Student: The target is the thioredoxin domain of Plasmodium falciparum thioredoxin 2: LRMFKKVPRLQQNGSNIINGVNMKNTVIVLYFFAKWCQACTMQSTEMDKLQKYYGKRIYLLKVDLDKNESLARKFSVKSLPTIILLKNKTMLARKDHFVSSNDLIALIKKHL

The starting binder is a nanobody: QVQLQESGGGLVQPGGSLRLSCAASGFTFSESGMNWVRQAPEKGLEWVSAILRNGGLKYYKDSVKGRFTVSRDNAKNTLYLQMNSLKPEDAAQYYCAKYDDDNYGGPKYRGQGTQVTVSS

A model of the two together, with the target as the first chain:
Amino acid sequence: LRMFKKVPRLQQNGSNIINGVNMKNTVIVLYFFAKWCQACTMQSTEMDKLQKYYGKRIYLLKVDLDKNESLARKFSVKSLPTIILLKNKTMLARKDHFVSSNDLIALIKKHL
Amino acid sequence: QVQLQESGGGLVQPGGSLRLSCAASGFTFSESGMNWVRQAPEKGLEWVSAILRNGGLKYYKDSVKGRFTVSRDNAKNTLYLQMNSLKPEDAAQYYCAKYDDDNYGGPKYRGQGTQVTVSS
């Protein structure tokens, strides 16, 4: 699992939000969290399980809300945890609350 | 060293208002997200609100949304909590709080707190 302190900037209107890195056909998992978020401790454990299950077939980006205000604003993150699935510049799904690794695994299978 | 000092608590009737302040020193306040947490007698610490470093994004516990407003003045190194429509369940010791990157399960820093009492 690789964690970025700063994620690539979001580009508008179908642009790849990870500038300079070609993520064509890769499911990108944006996980917004903060240290003050009680449910995020449990969610982070589930995200580790998700990463272990899919390995390189997904690209998991842990986004610290306190350090990435502009990205949180672009995705209208109003609660934590928030998990967003992206592929080919398209939002596949969004969860604005805790979600188990098993549910995420099943959800991602629909888009692989 | 991080220092946080809360003020503005007091006794108020249900439906009343209070404005809490938190004076901060010993760190670069404008680069830090800040939080309000509270603790009622014999209860655990409860997160209430967060505000990001430049004040553009604010977050609240569901039970206080619409009644409480967090704000900050980075020029004065001060965090605020405007509390309106106070209810008996809001009675608690209120703390401003700073988390850091390596703390889990609670804030690393808080002040001595200020007491909010709500009674008829």

Where do they meet?

Tutor: Around the target's loop residue Trp36, which touches binder Asn35, Trp47, Ala50, Tyr59 and Tyr99. The binder's CDR2 loop also lies against target Leu65, Asp66 and Glu69, while CDR3 reaches target Lys35 and Lys67. Numbering is sequential along each chain, without an antibody scheme. Every structure here, and every gain, loss or tie, is a computed estimate rather than a measurement.

Student: What does the first step, Asn103Glu in the binder's CDR3, do?

Tutor: It leaves predicted binding about the same, so the start remains the running best. Either side chain only grazes target Lys35, so the added negative charge finds no steady partner. Elsewhere, CDR2 gains some packing, while binder Asp101 loses its salt bridge to target Lys67.

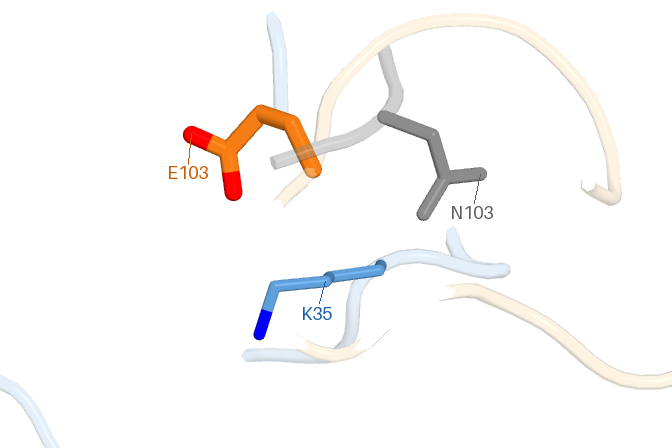
Asn103Glu beside target Lys35, with the old side chain gray, the new one orange and target residues blue. These views use one predicted model apiece and draw its polar contacts as dashes; the text follows the consensus of the predictions, so the two can differ.

Student: And Ala50Val/Asn54Arg/Asp101Lys?

Tutor: That design is expected to be a weaker binder and is dropped. In CDR2, Val50 still touches target Trp36, but Arg54 loses the contact with target Glu69. In CDR3, Lys101 keeps the backbone hydrogen bond to target Lys35 but trades the salt bridge with target Lys67 for packing between like charges. That plausibly hurts, though the three effects cannot be separated.

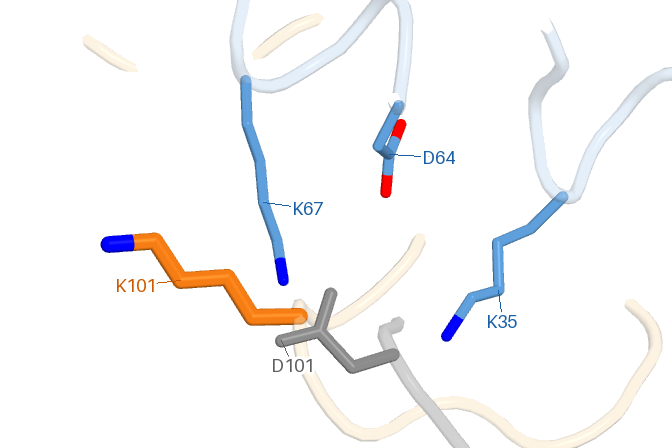
Asp101Lys with target Lys35, Asp64 and Lys67.

Student: What about Gly105Leu in CDR3?

Tutor: It comes out behind in the prediction. Neither residue holds a contact with the target. In CDR2, Arg53 gains a salt bridge to target Glu69, but Leu52 and Leu57 lose packing against target Asp66 and Glu69, respectively, so the cost may be indirect.

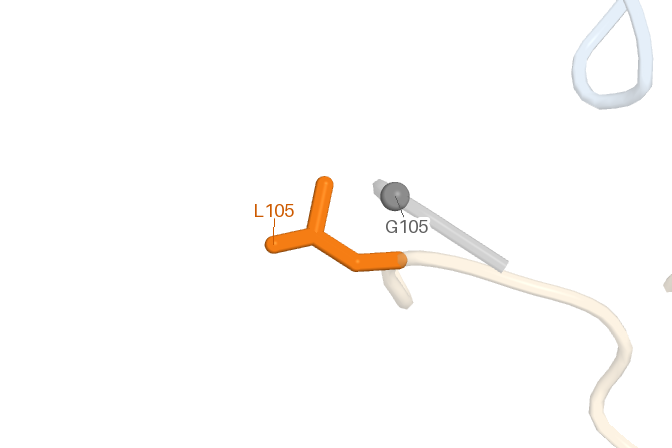
Gly105Leu, with no target residue near enough to draw.

Student: How does Asn35Leu/Tyr99His fare?

Tutor: It is predicted to bind far more weakly. Binder Asn35 in CDR1 and Tyr99 in CDR3 both lie against target Trp36, and Tyr99 also touches target Lys35. With both replaced, the binder cannot be placed reliably. The fit around the tryptophan may be spoiled by either replacement or both.

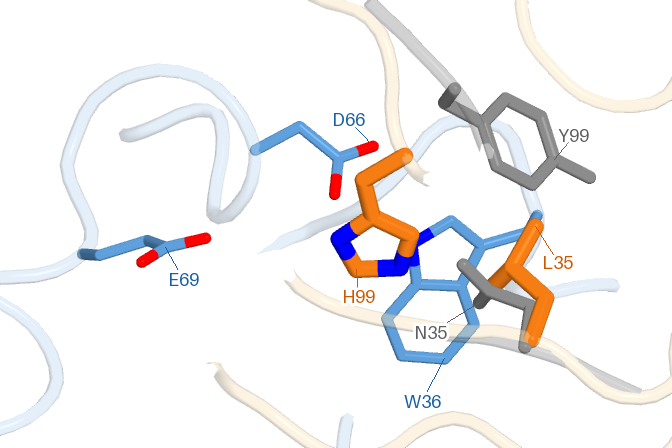
Asn35Leu/Tyr99His with target Trp36, Asp66 and Glu69, the old binder overlaid on the new pose.

Student: And Leu52Asn in CDR2?

Tutor: The calculation strongly disfavors it. Leucine rests against target Asp66 and Glu69, whereas the asparagine variant has no dependable binding arrangement. The two side chains are similar in size, which suggests that a nonpolar surface matters here, even beside acidic residues.

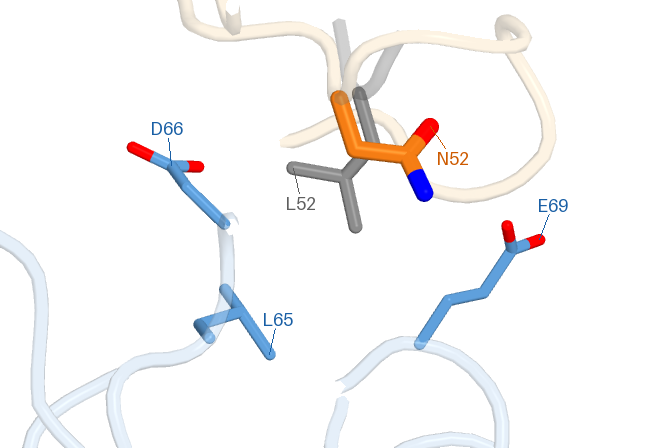
Leu52Asn with target Leu65, Asp66 and Glu69.

Student: What happens with Gly33Thr/Asn103Glu/Gly105Leu?

Tutor: It is predicted to bind more tightly and becomes the running best. In CDR1, where glycine made no lasting contact, Thr33 packs against target Trp36 and Asp66 and hydrogen-bonds to the latter. Its methyl and hydroxyl suit a spot between a ring and a carboxylate. Binder Glu103 only brushes target Lys35, and Leu105 has no steady partner. Since neither helped alone, Thr33 is the likeliest contributor, although the replacements may cooperate.

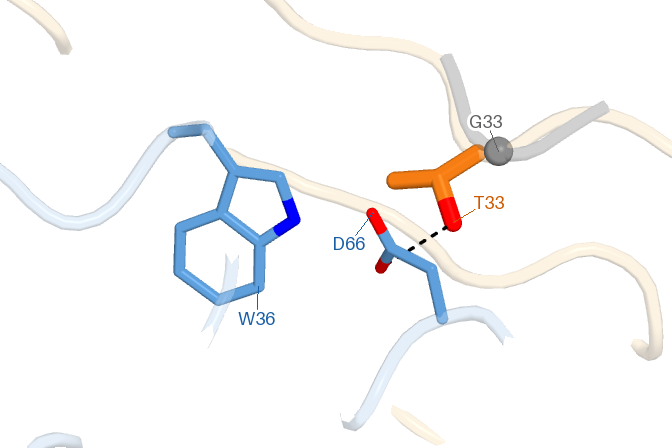
Gly33Thr with target Trp36 and Asp66.

Student: With those three carried forward, what does Asp102Ser do?

Tutor: The prediction is about level, so Asp102 stays. Serine turns a glancing CDR3 contact with target Lys35 into a backbone hydrogen bond, and binder Leu105 gains packing on target Lys35 and Thr41. However, binder Asp101 comes close to target Asp64, and repulsion may offset those gains.

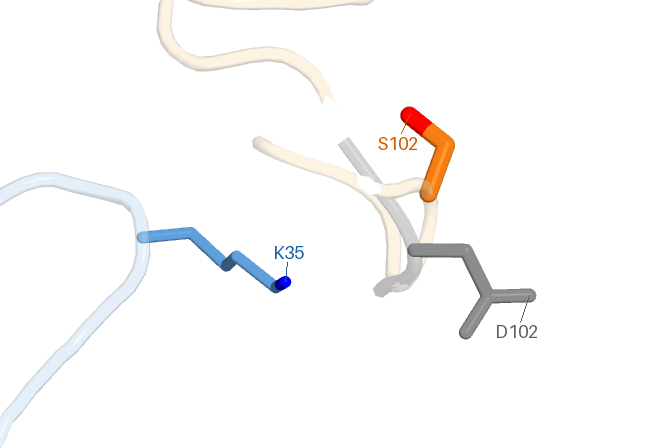
Asp102Ser with target Lys35.

Student: And Asn54Asp/Tyr59Ala, both in CDR2?

Tutor: This pair comes out far behind in the prediction, with no trustworthy pose. Binder Asn54 only skims target Glu69 and Arg73, but Tyr59 packs against target Trp36, Leu65, Lys78 and Ser79 and hydrogen-bonds to the backbone of Val77. Losing that ring and hydroxyl is the probable cause, though a new acid near target Glu69 could contribute.

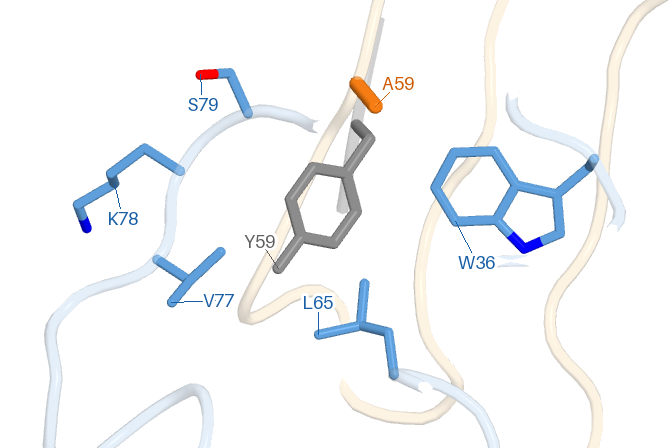
Tyr59Ala with target Trp36, Leu65, Val77, Lys78 and Ser79.

Student: What about Arg53Tyr/Tyr59Glu?

Tutor: It is expected to be a much weaker binder, and its placement is again uncertain. Binder Arg53 has only a marginal contact with target Glu69 to lose, while glutamate cannot supply the broad aromatic face of Tyr59. Both steps point to that tyrosine, though neither changes it alone.

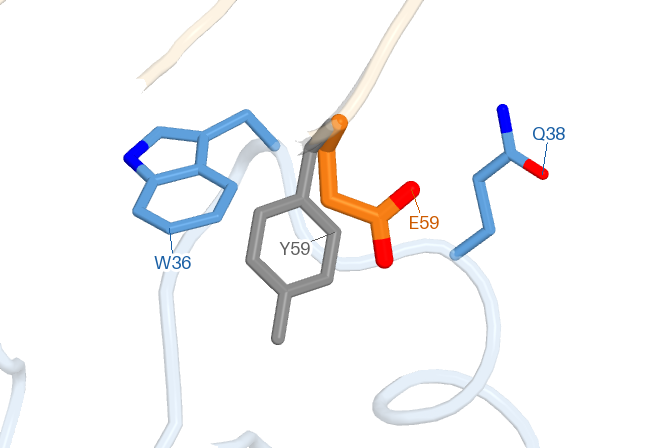
Tyr59Glu with target Trp36 and Gln38, the old binder overlaid on the new pose.

Student: How does Asp100Tyr in CDR3 compare?

Tutor: The calculation has no real preference, and the replacement is not kept. Both residues hardly reach target Lys35. Elsewhere, binder Asn54 gains a hydrogen bond to target Glu69, while binder Arg53 approaches the likewise positive target Lys5 and Lys6. These shifts may cancel.

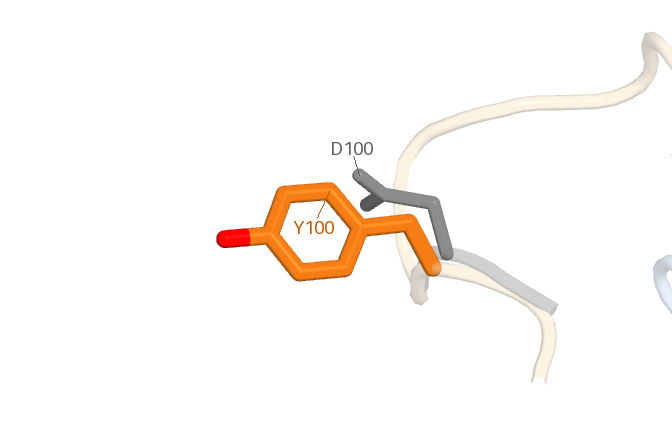
Asp100Tyr, with no target residue near enough to draw.

Student: And Asn54Ser?

Tutor: It is favored by the calculation and joins the running best. Where asparagine merely brushed target Glu69 and Arg73, serine hydrogen-bonds to both and adds a backbone hydrogen bond with Glu69. The shorter side chain seems to put its polar group at a better distance from this charged helix.

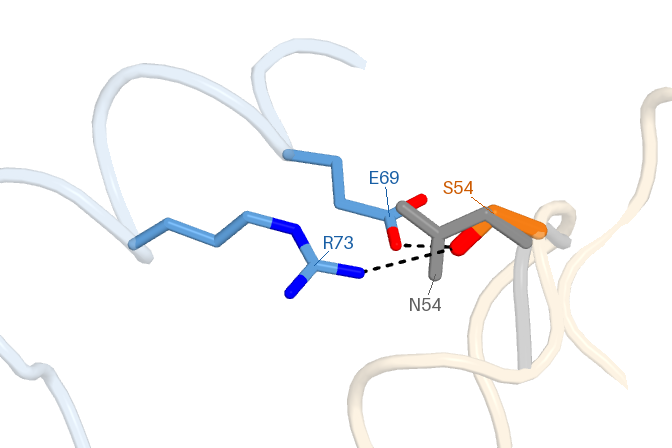
Asn54Ser with target Glu69 and Arg73.

Student: What comes of Thr28Ile/Asp102Thr?

Tutor: Predicted binding is essentially unchanged, so neither is adopted. Position 28 in CDR1 makes no steady contact with either side chain. In the running best, binder Asp102 has a backbone hydrogen bond to target Lys35, which threonine gives up at no evident net cost.

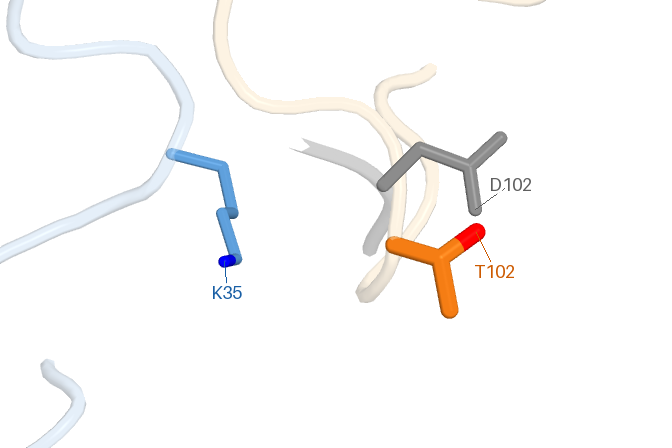
Asp102Thr with target Lys35.

Student: And Thr33Gln?

Tutor: That variant is predicted to bind much more weakly. Glutamine still touches target Asp66 but loses both the hydrogen bond to it and the packing on target Trp36. New CDR3 contacts with target Arg2 and Lys67 do not compensate. Glutamine is probably too long for the space threonine fills.

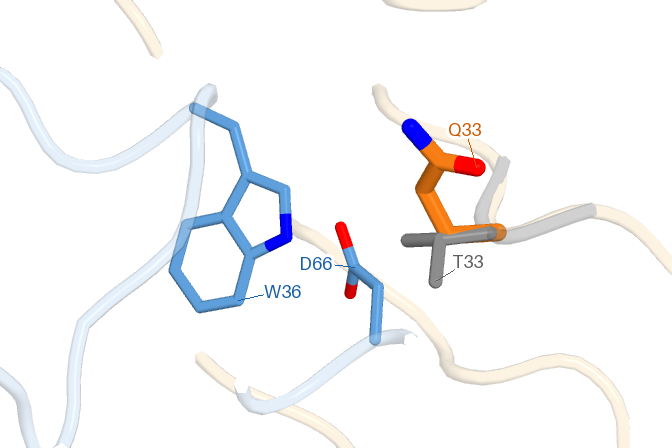
Thr33Gln with target Trp36 and Asp66.

Student: What about Thr33Ser/Arg53Ala/Lys108Met?

Tutor: It is disfavored by the calculation. Binder Ser33 keeps the hydrogen bond to target Asp66 but, lacking the methyl, no longer packs against Trp36. Binder Ala53 gains a backbone hydrogen bond to target Glu69, position 108 in CDR3 stays out of steady contact, and Tyr59 loses target Ser79. The missing methyl is a reasonable explanation, but this step does not isolate it.

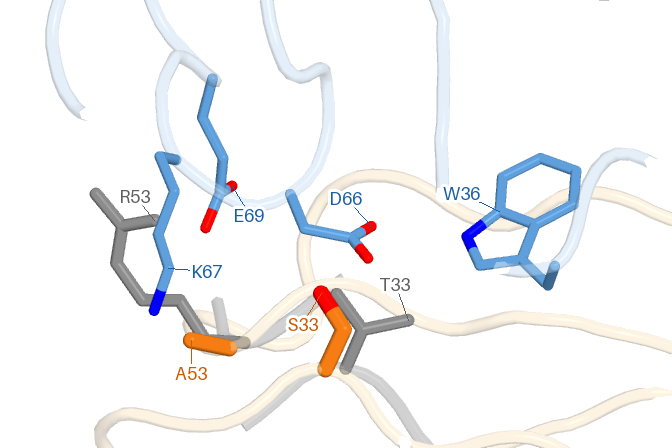
Thr33Ser/Arg53Ala with target Trp36, Asp66, Lys67 and Glu69.

Student: How does Asn35Met fare?

Tutor: It falls far behind in the prediction. Methionine touches target Trp36 as asparagine does, and other contacts even appear, including a salt bridge from binder Arg53 to target Glu69. The contacts do not explain this loss.

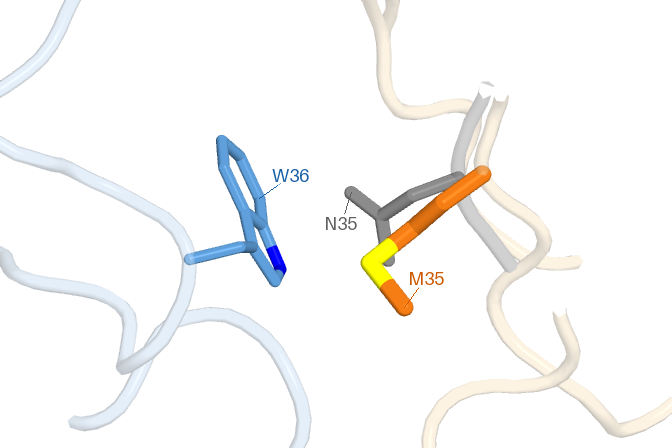
Asn35Met with target Trp36.

Student: And Asp102Thr/Pro107Ile, both in CDR3?

Tutor: This design is expected to be a stronger binder and becomes the running best. Binder Thr102 loses the backbone hydrogen bond to target Lys35, and position 107 has no steady contact before or after. The new contacts come from binder Tyr104, which packs against target Phe33 and Cys40 and hydrogen-bonds to Ser44. Removing proline's backbone constraint may let the loop settle differently. The earlier tie involving Asp102Thr fits that idea, but Pro107Ile is not tested alone.

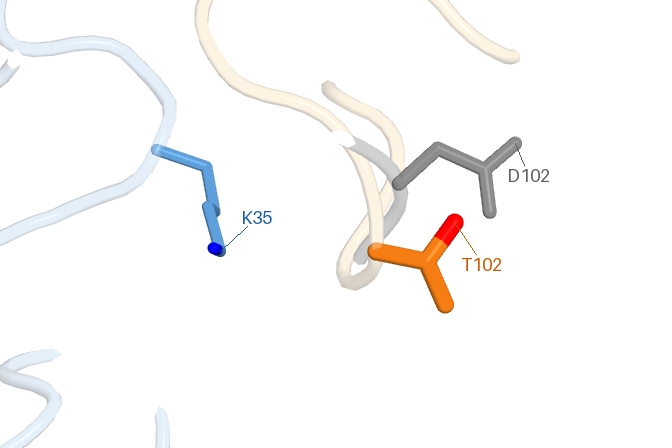
Asp102Thr beside target Lys35.

Student: From there, what does Thr102Ala do?

Tutor: It is predicted to bind far more weakly, so threonine stays. Both residues only graze target Lys35, yet binder Tyr104 loses its packing on target Phe33, Lys35 and Cys40. Gains elsewhere, including a salt bridge from binder Glu103 to target Lys67, do not make up for it. Position 102 tolerated changes earlier, so the branched threonine may be supporting this particular loop shape.

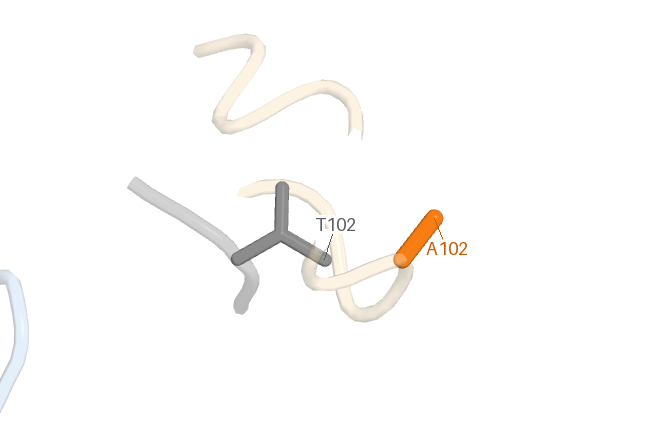
Thr102Ala, the old binder overlaid on the new pose, with no target residue near enough to draw.

Student: Which design is best overall?

Tutor: The one carrying Gly33Thr/Asn54Ser/Asp102Thr/Asn103Glu/Gly105Leu/Pro107Ile. It comes out far ahead of the start in the prediction, with a confidently modelled interface.

Its sequence is: QVQLQESGGGLVQPGGSLRLSCAASGFTFSESTMNWVRQAPEKGLEWVSAILRSGGLKYYKDSVKGRFTVSRDNAKNTLYLQMNSLKPEDAAQYYCAKYDDTEYLGIKYRGQGTQVTVSS

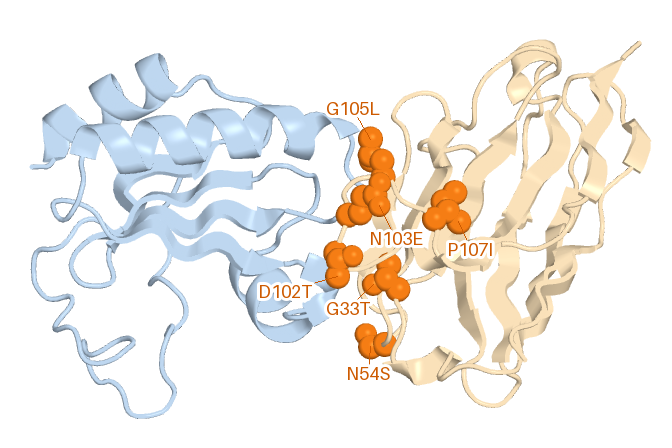
The whole final complex, with the target pale blue, the binder pale orange and side chains that differ from the start as orange spheres.

Student: So what does this target want from a binder?

Tutor: The predictions favor enclosing target Trp36, here with binder Thr33, Asn35, Trp47, Ala50, Tyr59, Tyr99 and Leu105. Two of these combine packing with a hydrogen bond: the compact Thr33 bonds to target Asp66, and the aromatic Tyr59 to the backbone of target Val77. Beside target Glu69, the preference is for a nonpolar leucine at binder position 52 and a small, hydrogen-bonding serine at 54.

They also favor a CDR3 that lays Tyr104 against target Phe33 and Cys40. Binder Leu105, unhelpful alone, ends up against target Trp36, Gln38 and Thr41, with a backbone hydrogen bond to Lys35. Binder Thr102 and Ile107 seem to support this arrangement while making little contact themselves.

In the binder, the predictions argue against glutamine at 33, methionine at 35, asparagine at 52 and, in the final loop, alanine at 102. With less certainty, because those replacements come in combinations, they also argue against serine at 33, leucine at 35 and giving up Tyr59 or Tyr99.